An exposed patch of protein that mixes charged side chains, greasy ones and bare backbone is an awkward thing to bind. Each polar group that a binder covers gives up its water and needs something in return. The patch here belonged to a DUF302 domain-containing protein from Chromatiaceae, and the candidate was a 66-residue minibinder. Nothing was measured: the structures were predicted, and every binding outcome was inferred from them.

Target sequence: MRFRSLLIGAFAALTSATQAGGYAVYQSDSSFVDVMDGLKLAIEERGMYINNVMHIGEMLERTGKDLGMNEPIYTQANSIEFCSAVLSRKMAAENPEWIINCPFVVAVYTLPDRSDITYVVHHAIPPDQIENSAVMKEVAEMLRGVAESAVSW

Starting binder: QRRRRAELLEKATKIIEQLIDDMRAFNPNDEITDDDLEAFRRILRRYGFDDEDEIDEIIAEILRRQ

This is the structural model for those sequences.
């Protein structure tokens, strides 16, 4: 009995997400590299291919120098683009406009004034799609699952 | 111990095979890249394999059966 209560408490503390303005944001005490590795693993162990990793933080730093826009934004920031042949077909079969969801994007970033926190963010699936579409509920649960796994380490 | 290791290998192999299927769905004519191999290594390490030579032998066997 005592050990079950401790495990539940620990998981609840680690899985907090903020959802406002169409985004879900997660926090981790782990390093940027560890969260990135955890995110890649979480996607790949679901059998989904990672199509691209965009190095957003490096791009912004490089172009900021060229443009005279030198205020720091991120310490590190990448996005991961991935999809699933199965989920893509299911989404397109239900609504052809949902091609816009492939690729899925999950981003990881750190901030200059919070070196102790790594953030993970993805788009929120609209609640009405979750309510009315089994496939979009599956997509929403997958996005939450890979983000939660990435920040649990 | 030996039973648990065989179970972990079976699980990791199945995931890698699913990942290869998804890779082929998106890139049917492409060769396996270094990034793809690192994805397979990441999965095996997650499932408790820590000898990199053994990991590469496991990956080679999986790819040979494909």

At the outset, the binder's first helix laid Leu19, Asp22, Met23 and Phe26 across the target's Glu44-to-Tyr49 stretch and its neighboring Cys83, Ser84 and Ala85. The second helix set Ala39, Arg42, Ile43 and Arg46 against a target helix bearing Lys40, Leu41, Glu44 and Glu45. Each trial made substitutions in the best binder so far, the baseline.

In the first trial, M23K+A39G looked like a better binder in the predictions than the start. Met23 had simply rested against target Tyr49, whereas lysine kept that packing and added a hydrogen bond, plausibly a good use of a ring with a polar tip. Gly39 drew back from target Glu44, and binder Leu19 lost contact with Tyr49. Both substitutions entered the baseline.

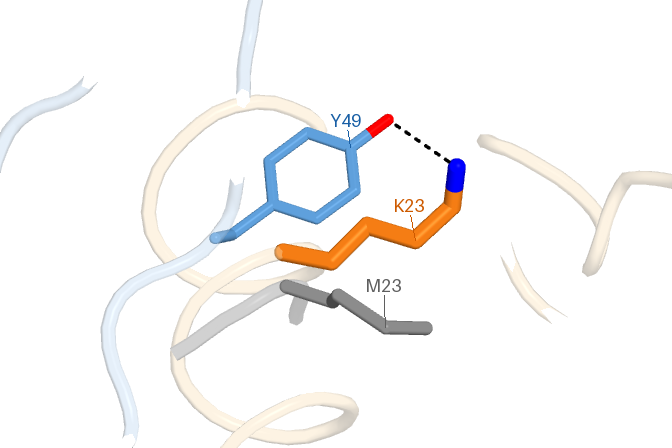
M23K beside target Tyr49, with the old side chain gray, the new one orange and target residues blue. Dashes in these pictures mark polar contacts in a single prediction; the text follows the consensus of the predictions, so the two can differ.

With Q18Y+R46L, predicted binding was far weaker than the baseline's, and no reliable pose emerged. Binder Gln18 had only grazed target Gly47, but binder Arg46 had packed on target Leu41 and formed a salt bridge with Glu45. Leucine cannot pair charges, which may have contributed.

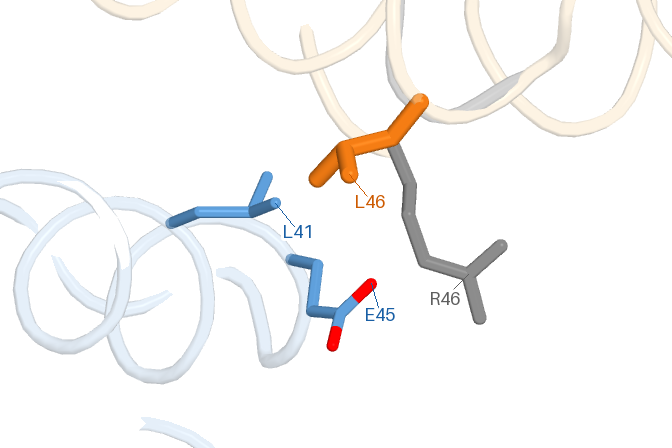
R46L near target Leu41 and Glu45, overlaid on the earlier pose.

For the binder carrying K23N+I43T, modelled association was strongly disfavored, and its placement was uncertain. Asparagine may have been too short to reproduce Lys23's bond to target Tyr49, while threonine offered less hydrocarbon where Ile43 had lain against target Glu44 and Glu45.

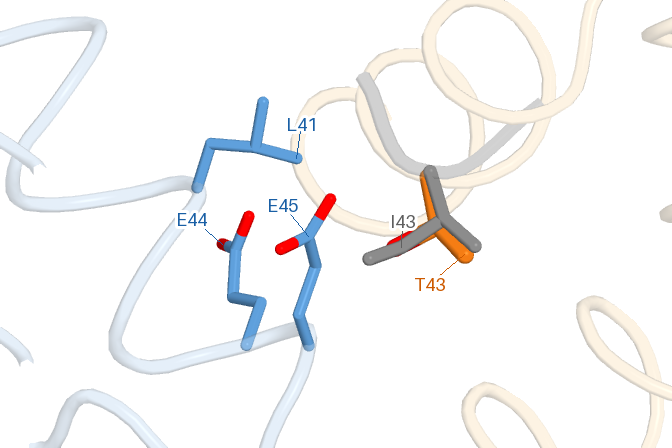
I43T with target Leu41, Glu44 and Glu45.

The K23Q+F26V+R42K variant looked far worse computationally and could not be docked with confidence. It altered Lys23's contact with target Tyr49, removed the ring covering target Cys83 through Ala85, and changed the side chain that paired with target Glu44. Lysine retained that side chain's charge, but any of the three substitutions could have been responsible.

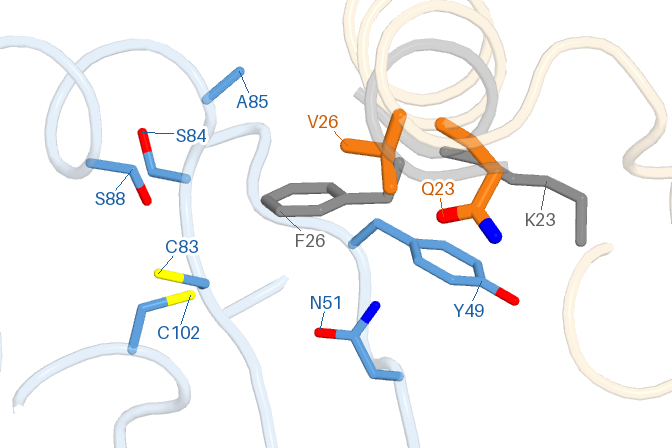
F26V and K23Q overlaid on the earlier pose, near target Tyr49, Cys83 and Ala85.

Binding of Q18N+L19H was predicted to be much weaker, with no dependable structure for the complex. Gln18 had been peripheral, but Leu19 had nestled against target Glu44, Gly47 and Met48, where a flat, polar imidazole might fit poorly.

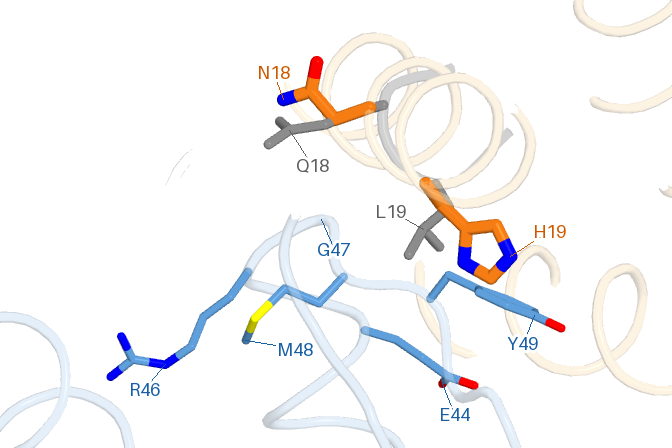
L19H and Q18N beside target Glu44, Gly47 and Met48.

For L19F+F26L, computed association was heavily disfavored, and the pose was unresolved. The pair swapped the aliphatic and aromatic side chains on the first helix, putting more bulk toward target Gly47 and less toward Cys83. That suggested shape mattered beyond overall greasiness.

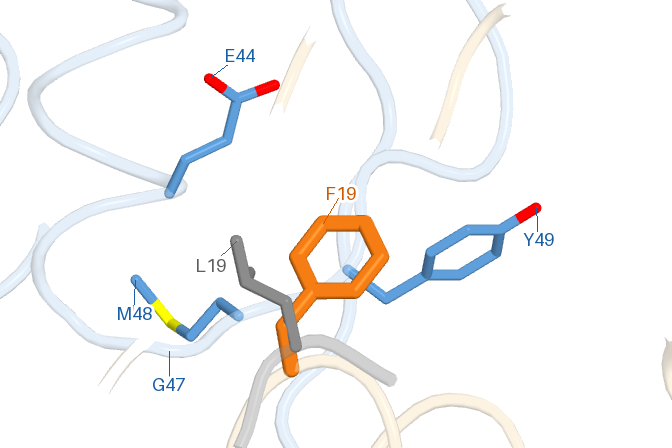
L19F facing target Glu44, Gly47, Met48 and Tyr49.

The L19I+D22N variant was predicted to bind better than the baseline. Ile19 kept leucine's contacts with target Glu44 and Gly47 but let go of Met48. Asp22 had hydrogen-bonded to the target backbone at Tyr49 and Ala85, while Asn22 did so at Gly47 and Ala85. A neutral amide can both donate and accept hydrogen bonds, and costs less to bury than a carboxylate, which may have suited this exposed backbone. The pair was carried forward, with neither tested alone.

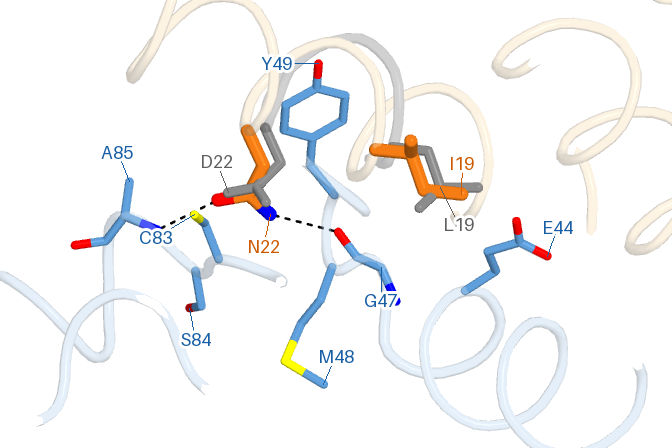
D22N and L19I near target Gly47, Tyr49 and Ala85.

With R42Q+I43L, modelled binding fell far below the new baseline. Arg42 had formed a salt bridge with target Glu44, despite lying near the like-charged Lys40, whereas glutamine merely brushed target Leu41. Leu43 preserved isoleucine's contacts and also reached Leu41, so the missing charge pair was the likelier cause.

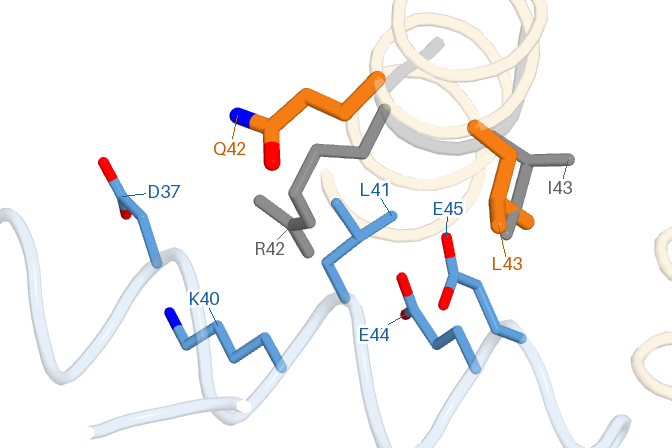
I43L and R42Q against target Lys40, Leu41, Glu44 and Glu45.

For the binder carrying F26H+G39R, predicted association was sharply disfavored, without a trustworthy pose. Phe26 had by then been covering target Cys102 as well as Cys83 through Ala85, and histidine offered a smaller, more polar ring. Arginine also added considerable bulk where Gly39 had sat near target Glu44.

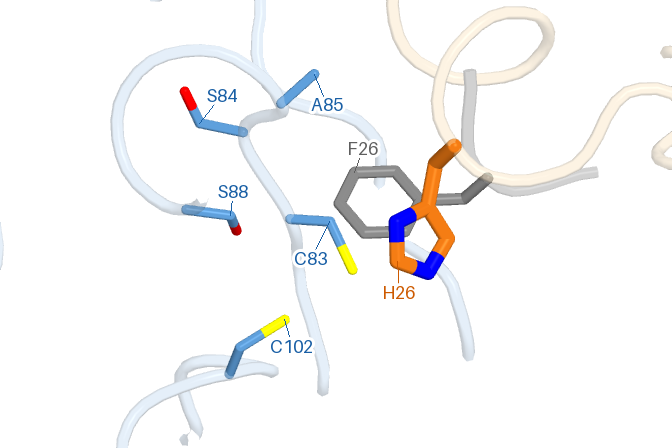
F26H overlaid on the earlier pose, beside target Cys83, Ala85 and Cys102.

The R42G+R46L variant looked much worse in the model. Leu46 still packed on target Leu41 and Glu45, and Gly42 scarcely reached Leu41, but the salt bridges to Glu44 and Glu45 were gone. The remaining packing apparently could not compensate, and glycine may also have loosened the helix.

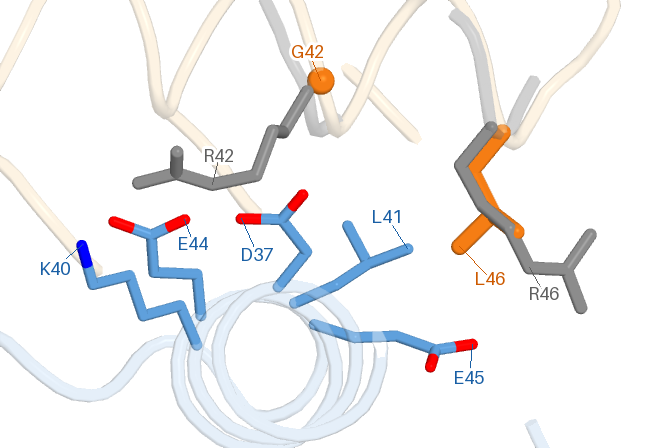
R42G and R46L opposite target Leu41, Glu44 and Glu45.

Binding of I19M+N22I+K23N was computed to be far weaker, and no convincing arrangement was found. Isoleucine's side chain cannot make Asn22's hydrogen bonds to the target backbone. Its neighbors facing target Gly47 and Tyr49 changed too, leaving the cause unsettled.

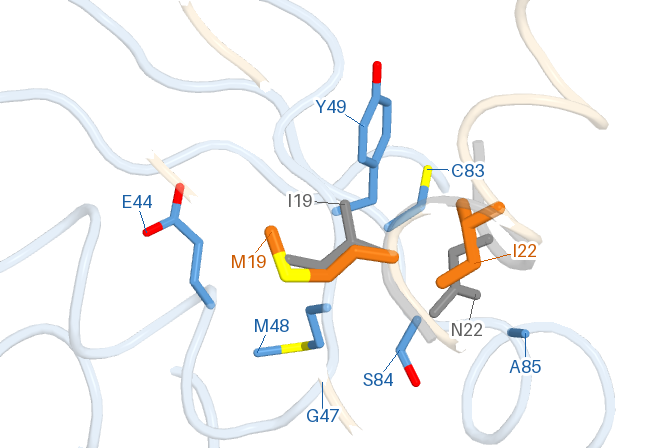
N22I and I19M near target Gly47, Tyr49 and Ala85.

For I19V+K23E, modelled association was strongly disfavored. Val19 kept its predecessor's contacts, reached target Tyr49 and gained a backbone hydrogen bond with Gly47. Glu23 still packed on Tyr49, although binder Ile43 slipped off target Glu45. These contacts did not explain so large a drop; adding negative charge near an acidic stretch was one possibility.

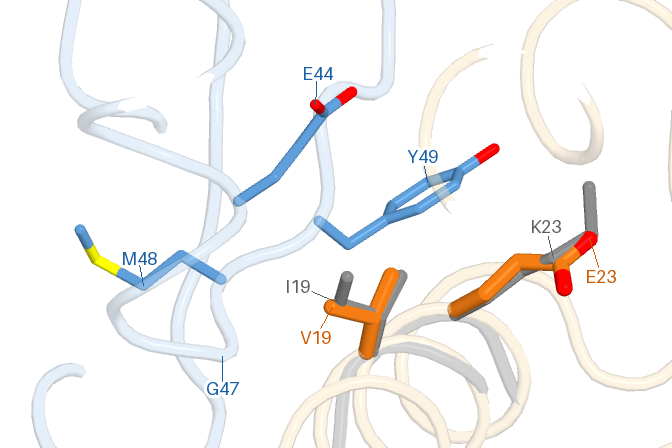
I19V and K23E with target Glu44, Gly47 and Tyr49.

The N27A+F40Y+R46K variant came out as a better predicted binder. Binder Lys46 reproduced arginine's packing and its salt bridge with target Glu45. Ala27, in a binder loop, only skimmed target Tyr49, and binder position 40 had no persistent target contact before or after. Elsewhere, Ile19 gained a backbone hydrogen bond with target Gly47, and Lys23 recovered its bond to Tyr49, absent from the preceding baseline. The benefit may therefore have been indirect. All three substitutions joined the baseline.

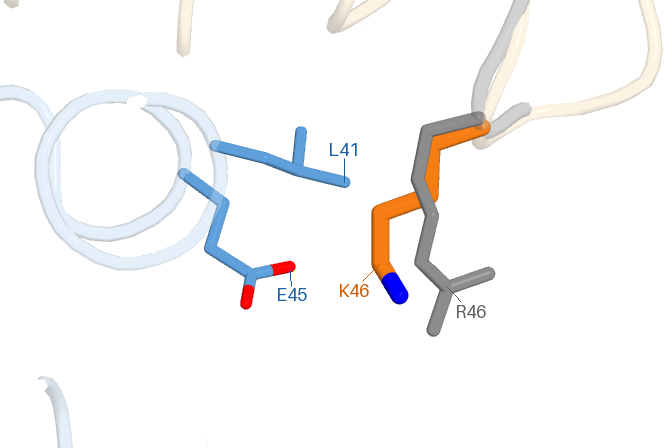
R46K beside target Leu41 and Glu45.

With F26Y+R42M, expected binding was much weaker. Tyr26 added hydrogen bonds to target Ser88 and the backbone of Ser84 and Ala85, but lost Cys102. Met42 packed on target Asp37 and Leu41 instead of pairing with Glu44, and Ile19's backbone bond disappeared. The new hydrogen bonds seemingly did not repay those losses.

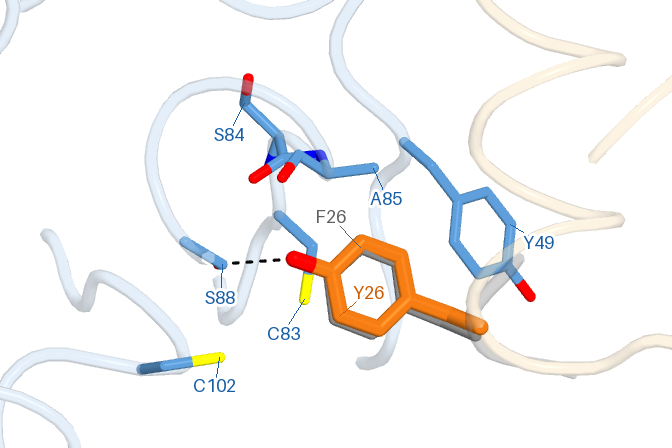
F26Y among target Ser84, Ala85, Ser88 and Cys102.

For the binder carrying D21A+I43V, predicted association was on par with the baseline, which stayed in place. Binder position 21 made no lasting target contact in either form. Val43 held on to target Glu44 but not Glu45, while Lys23's hydrogen bond and Lys46's packing on Glu45 lapsed. Those particular contacts appeared dispensable here.

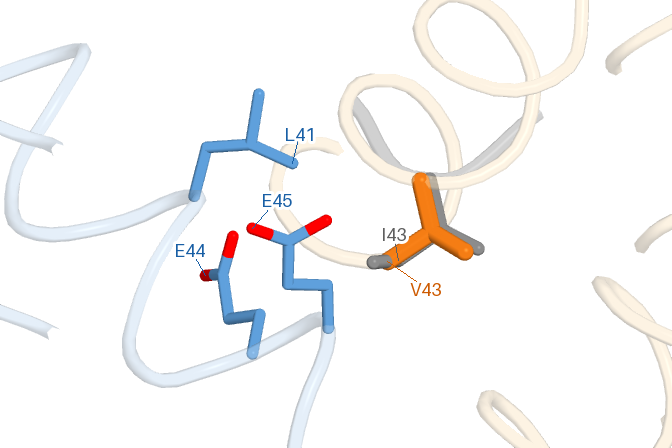
I43V next to target Leu41, Glu44 and Glu45.

The I19V+F26M variant looked like a worse binder in the predictions. Val19 matched isoleucine's contacts, while Met26 kept target Cys83 through Ala85 but traded Cys102 for Tyr49. Binder Ile43 also lost target Glu45. A flexible chain may have covered this patch less well than a ring.

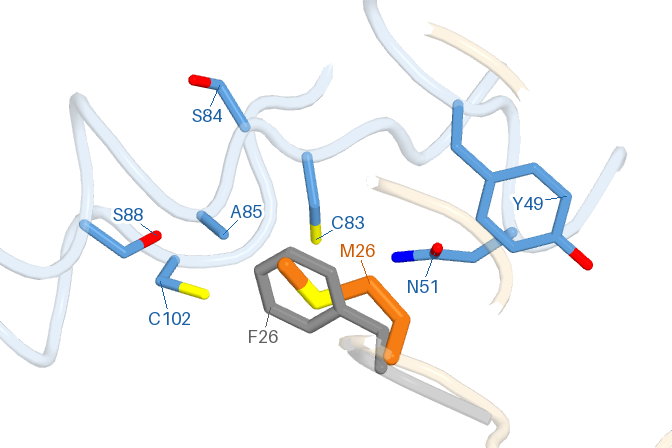
I19V+F26M, showing F26M near target Tyr49, Cys83 and Cys102.

Binding of K23A+R42E+K46Y was predicted to be far weaker. Ala23 still touched target Tyr49 without a hydrogen bond, and Tyr46 retained packing without the salt bridge. Glu42 put negative charge beside target Glu44, probably turning attraction into repulsion.

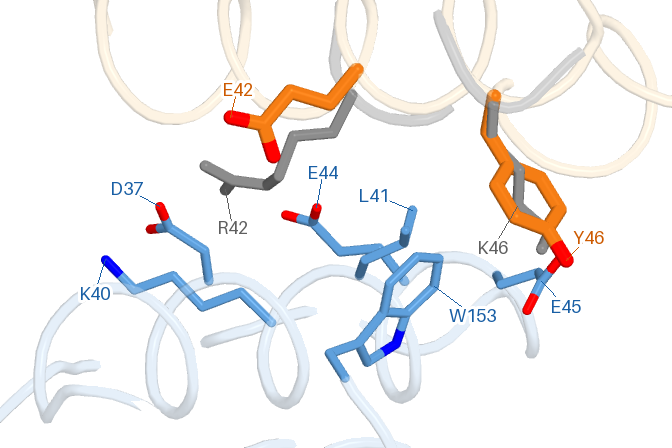
R42E and K46Y facing target Leu41, Glu44 and Glu45.

For K23I+G39H, computed association was heavily disfavored, and the binder had no clear placement. Isoleucine removed the amine that had bonded to target Tyr49, and histidine may have crowded the space beside target Glu44.

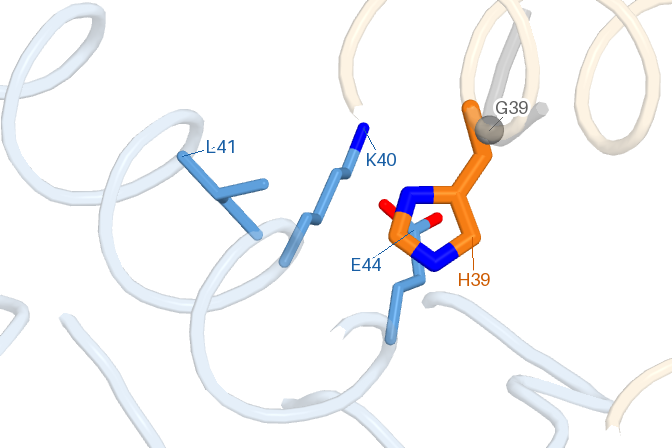
G39H overlaid on the earlier pose, near target Lys40, Leu41 and Glu44.

The best design overall combined L19I+D22N+M23K+N27A+A39G+F40Y+R46K. It had a confidently modelled interface and was predicted to bind far better than the start.

Final binder: QRRRRAELLEKATKIIEQIIDNKRAFAPNDEITDDDLEGYRRILRKYGFDDEDEIDEIIAEILRRQ

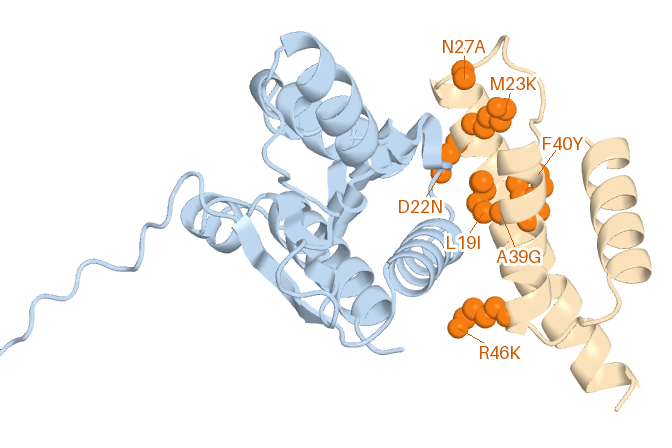
The final complex, with the target pale blue, the binder pale orange and the changed side chains as orange spheres.

Because substitutions always came in groups, the preferences at individual positions remain inferences. On the binder's first helix, the predictions favored a branched aliphatic residue such as Ile19 against target Glu44 and Gly47, an amide at 22 to bond with the target backbone, Lys23 alongside target Tyr49, and Phe26 over the target's Cys83 and Cys102. On the second helix, they favored Arg42 opposite target Glu44, lysine or arginine at 46 opposite target Glu45, isoleucine or valine at 43, and a very small residue at 39.

The predictions argued against rings at binder position 19, bulk at 39, acids at 23 or 42, and any of the replacements tried for Phe26. Most consistently, they disfavored giving up the positive charges facing the target's two glutamates, even when the new side chains still packed well.